Interviewer: The target is a bacterial RES domain-containing protein: MFLYRAFPWLSSARPGEPGHPLYVPSPQGAGRADNPEHYLSLYLSSAPAGAVAEAFGNFPSWTPNIFVRPELPGLVRALGTYQLSEDARICDLDDAPTLGRLGLRPSDVVTRQTEITQRWALRIFREGQWIGFRWWSYYDPRWYSYALWERSRLSVERVEPLALDHPAVIEAADVLRRPRAT

The starting minibinder is: GRVKFEVEVDDDIIEIDLDLDVPEAEARVNGEPAEVKLLKLGPDLWFLKVEGRSFTVQVLPNPDDNTATVTVQDNESDFGGGVVERTEVPID

Where do they meet?

Designer: Binder strands cover the target's Asn58 to Glu71 stretch, mostly loop, while a binder loop reaches target Arg5. All structures and binding effects here come from computation, not measurement.

Interviewer: Does Ser54Pro leave binding better or worse?

Designer: Better, by prediction, so it becomes the parent. This strand position trades a hydrogen bond to target Glu71 for packing against it. The pose shifts, and binder Asp78 swaps its salt bridge with target Arg5 for bridges to Arg69 and Arg77, so the benefit may be indirect.

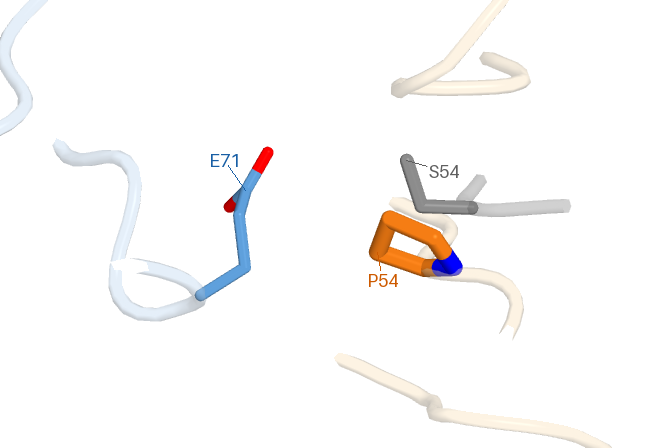
Ser54Pro beside Glu71, with the old side chain gray, the new orange and target residues blue. Dashes in these pictures mark polar contacts in a single prediction; the discussion ignores those that don't recur across predictions.

Interviewer: Rate Asp78Glu as a substitution.

Designer: Harmful, most likely. The longer loop side chain still pairs with target Arg69 and Arg77, while binder Val83 loses target Ala30. The contacts don't clearly explain the cost.

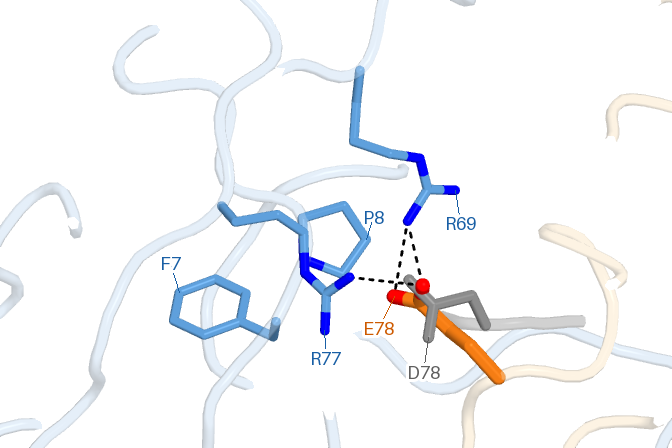
Asp78Glu with target Pro8, Arg69 and Arg77.

Interviewer: Is Leu45Glu/Phe47Arg/Gln58Ser a downgrade?

Designer: Yes, a large predicted one, with no reliable binding arrangement. In the parent, these strand residues touch target Asn65 and Ile66, Pro70 and Glu71, and Phe59 and Ser61, respectively. Charging hydrophobic positions may spoil that packing, but no substitution is isolated.

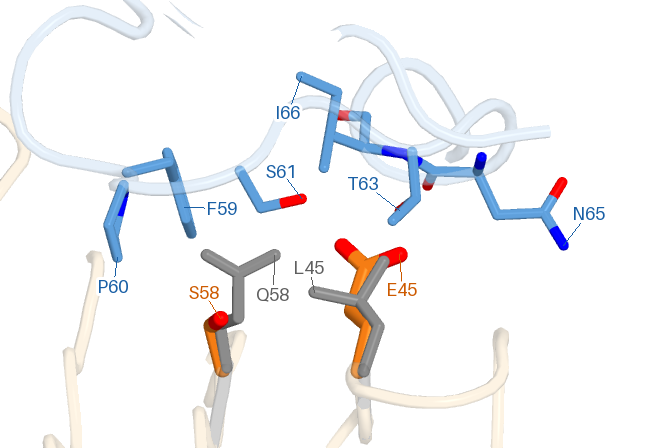
Leu45Glu and Gln58Ser overlaid on the parent's pose, near target Phe59, Ser61, Asn65 and Ile66.

Interviewer: My colleague thinks Phe47Trp binds more poorly. True?

Designer: No, predicted binding is comparable, and the parent stays. Tryptophan keeps the packing on target Pro70 and Glu71 and hydrogen-bonds to Glu71, without evident benefit.

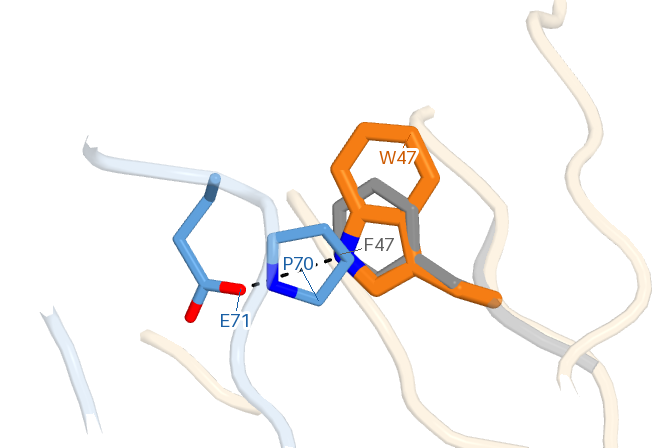
Phe47Trp against target Pro70 and Glu71.

Interviewer: Better or worse with Asp78Glu/Val83Phe?

Designer: Worse, as modelled. Glu78 rests on target Pro8 without the arginine salt bridges, strand residue 83 leaves target Ala30, and binder Phe79 loses its backbone bond to target Arg5. Asp78Glu already fares worse alone, so phenylalanine may be blameless.

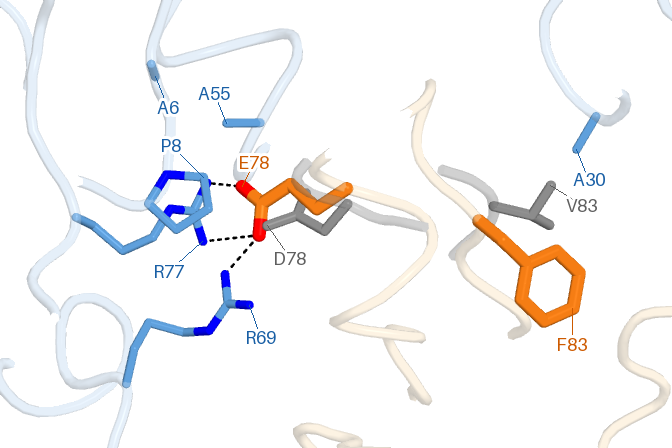
Asp78Glu and Val83Phe with target Pro8, Ala30, Arg69 and Arg77.

Interviewer: How do you rate Lys49Tyr/Asn75Glu?

Designer: Probably harmful. Strand position 49 only grazes target Glu71 either way. Loop residue 75 trades a backbone bond to target Arg69 for salt bridges with Arg69 and Arg77, but the pose shifts and binder Asp78 loses those partners. The acids may be competing.

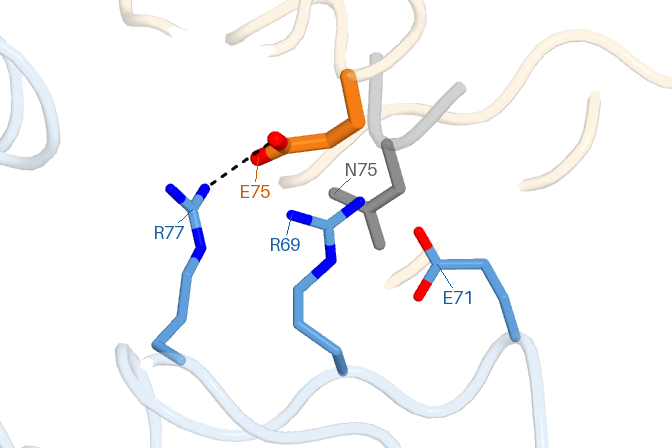
Asn75Glu with target Arg69, Glu71 and Arg77.

Interviewer: Should we consider Asp92Ser a downgrade?

Designer: No, a predicted lateral move, and it isn't kept. Neither residue at the binder's tail holds a lasting contact with the target.

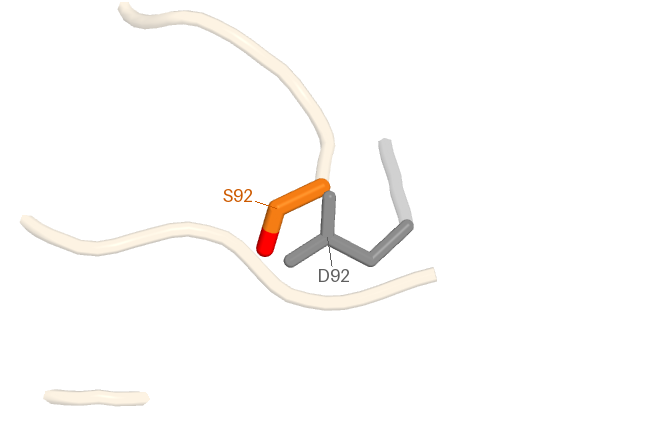
Asp92Ser, with no target residue near enough to draw.

Interviewer: Is it true that Leu45Val/Phe47Trp/Val83Phe binds more poorly?

Designer: No, it is predicted to bind more strongly and becomes the parent. Val45 keeps target Asn65 but releases Ile66, Trp47 hydrogen-bonds to target Glu71, and Phe83 finds no stable partner. Binder Asp44 gains target Thr63, and binder Leu41 trades a backbone bond to target Asn65 for packing on Val68. The smaller valine may let the sheet settle, but only Trp47 appears alone, and there it is neutral.

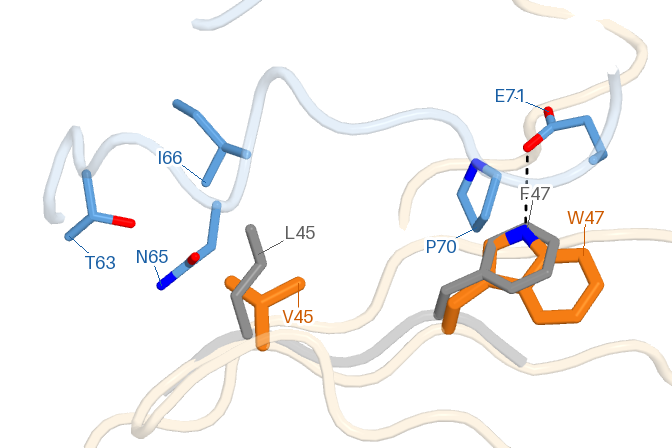
Leu45Val and Phe47Trp with target Asn65, Ile66, Pro70 and Glu71.

Interviewer: Tell me whether Leu41Glu helps or hurts.

Designer: It hurts predicted binding badly. This strand position still touches target Val68 and adds Asn65 and Pro70, but burying a charge against valine and proline is plausibly costly. Binder Pro54, Asn75 and Asp78 also lose contacts.

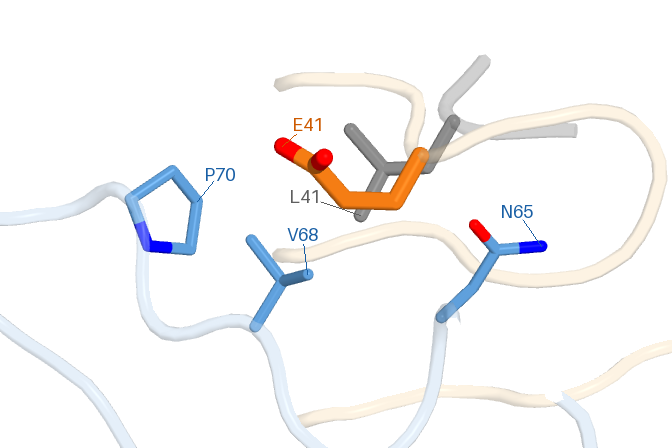
Leu41Glu with target Asn65, Val68 and Pro70.

Interviewer: Rate Leu39Arg/Gly81Ala.

Designer: Beneficial, most likely, and this is the new parent. Strand residue 39 now only brushes target Pro70, while loop residue 81, previously without a partner, packs on target Tyr43. A methyl group suits an aromatic neighbour, though either substitution could be responsible.

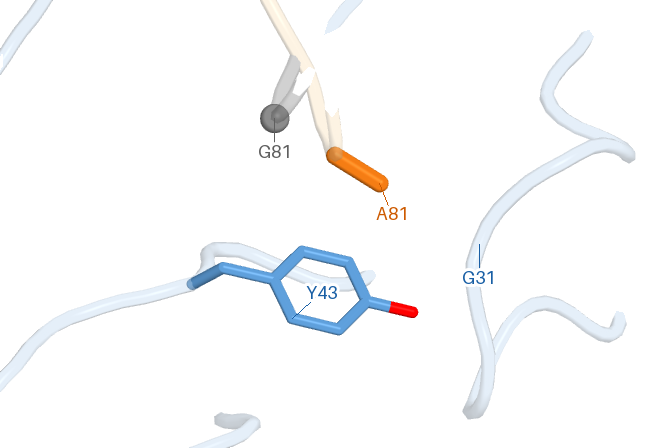
Gly81Ala with target Gly31 and Tyr43.

Interviewer: Would Asp44Pro/Val84Ala/Arg86Lys be a downgrade?

Designer: Yes, by prediction. Proline in the loop forfeits hydrogen bonds to target Thr63 and Asn65. Along the last strand, Ala84 keeps its backbone bond to target Asn58 but stops packing there, and Lys86 moves from target Pro60 to Asn58. Any of these could matter.

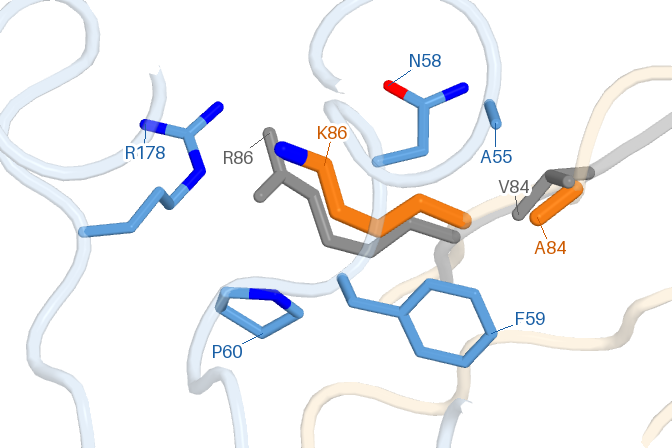
Val84Ala and Arg86Lys with target Asn58, Phe59, Pro60 and Arg178.

Interviewer: My colleague expects poorer binding from Leu60Tyr/Phe79Tyr. Your view?

Designer: Computed binding is comparable, so the parent stays. Tyr60, on a strand, keeps target Pro60 and adds Ser61. Loop residue Tyr79 fills phenylalanine's pocket among target Pro8, Pro18, Gly19, Tyr23 and Pro25, losing Leu75. Either ring seems to fit.

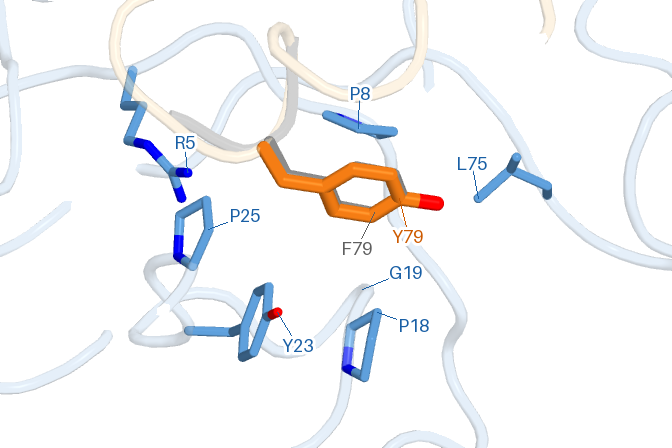
Phe79Tyr among target Pro8, Pro18, Tyr23, Pro25 and Leu75.

Interviewer: Does Gly42Phe/Gln58Lys/Arg86Leu leave binding better or worse?

Designer: Far worse in the prediction, with no trustworthy placement. Among the parent's strand residues, Gly42 skims target Asn65, Gln58 touches target Phe59 and bonds to Ser61's backbone, and Arg86 rests on target Pro60. Added bulk or lost contacts could be at fault.

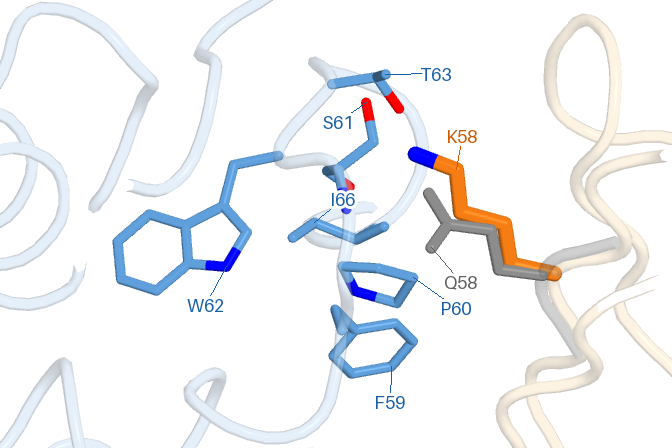
Gln58Lys overlaid on the parent's pose, near target Phe59, Pro60 and Ser61.

Interviewer: Your rating of Leu41Val/Pro43Val/Arg86Lys?

Designer: Likely harmful. Val41 keeps target Val68 and Pro70 and adds Asn65, which loop position 43 scarcely reaches either way. Lys86 leaves target Pro60. The pose shifts, and binder Pro54 and Asn75 lose contacts with target Glu71. The cause can't be singled out.

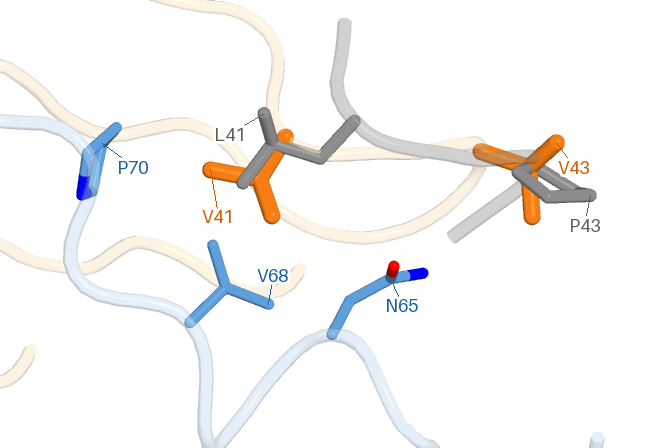
Leu41Val and Pro43Val with target Asn65, Val68 and Pro70.

Interviewer: Is Arg86Gly a step down?

Designer: Yes, a predicted downgrade. Glycine removes a positive charge near target Arg178, but also the packing on Pro60. I infer that arginine's long side chain is worth the repulsion, though glycine may also loosen the strand.

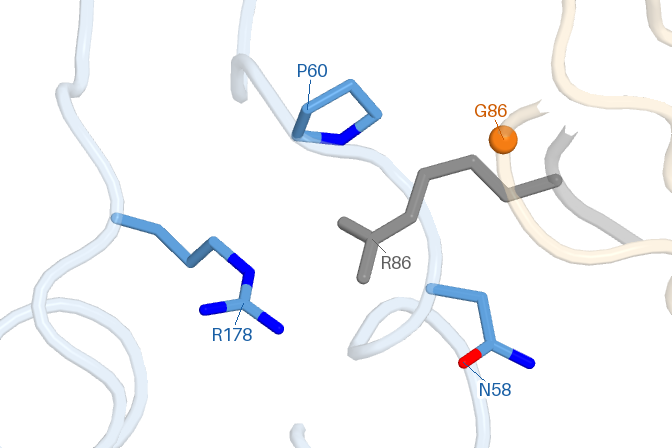
Arg86Gly with target Asn58, Pro60 and Arg178.

Interviewer: Is my colleague right that Phe79Lys/Arg86Lys binds more poorly?

Designer: Yes, according to the prediction. Lys79 abandons the proline-rich pocket and the backbone bond to target Arg5, and Lys86 hardly reaches target Pro60. A charged chain is a poor match for that pocket, but both substitutions may contribute.

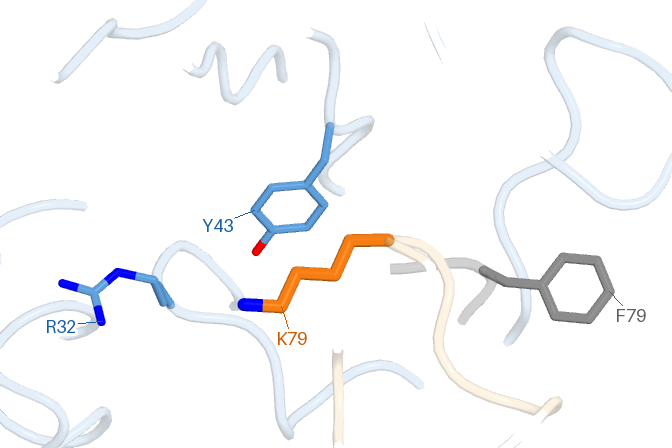
Phe79Lys near target Arg32 and Tyr43, with the old binder overlaid on the new pose.

Interviewer: Which candidate is best overall?

Designer: The one carrying Leu39Arg/Leu45Val/Phe47Trp/Ser54Pro/Gly81Ala/Val83Phe, predicted to bind far better than the start, with a confidently modelled interface: GRVKFEVEVDDDIIEIDLDLDVPEAEARVNGEPAEVKLRKLGPDVWWLKVEGRPFTVQVLPNPDDNTATVTVQDNESDFGAGFVERTEVPID

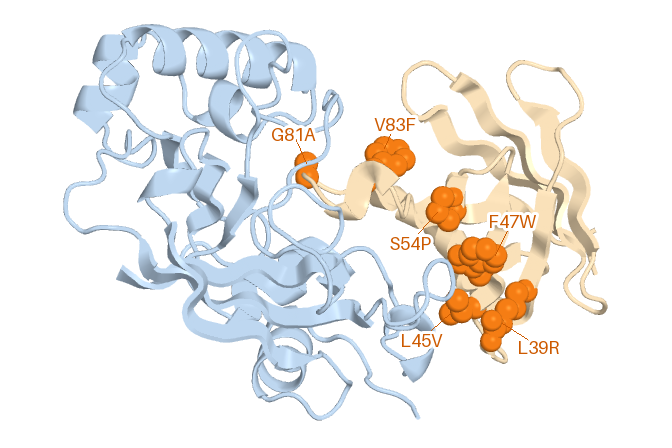
The final complex, target pale blue and binder pale orange, with changed side chains as orange spheres.

Interviewer: What does this target want from a binder?

Designer: The predictions favor nonpolar packing on its loops: binder Leu41 on target Val68 and Pro70, an aromatic at binder 47 on Pro70 and Glu71, Pro54 against Glu71, and an aromatic at binder 79 in the proline-rich pocket. Binder Val45 and Ala81 belong to improved combinations, without individual proof.

Among polar residues, they favor binder Asp78 facing target Arg69 and Arg77, and Arg86 lying on target Pro60. Binder Asp44, Gln58 and Asn75 supply hydrogen bonds that seem worth keeping, though none changes alone.

They disfavor glutamate at binder 41 or 78, glycine at 86 and, less certainly, charges at the packing positions 45, 47 and 79. A new hydrogen bond or salt bridge need not improve predicted binding, especially when it displaces existing contacts.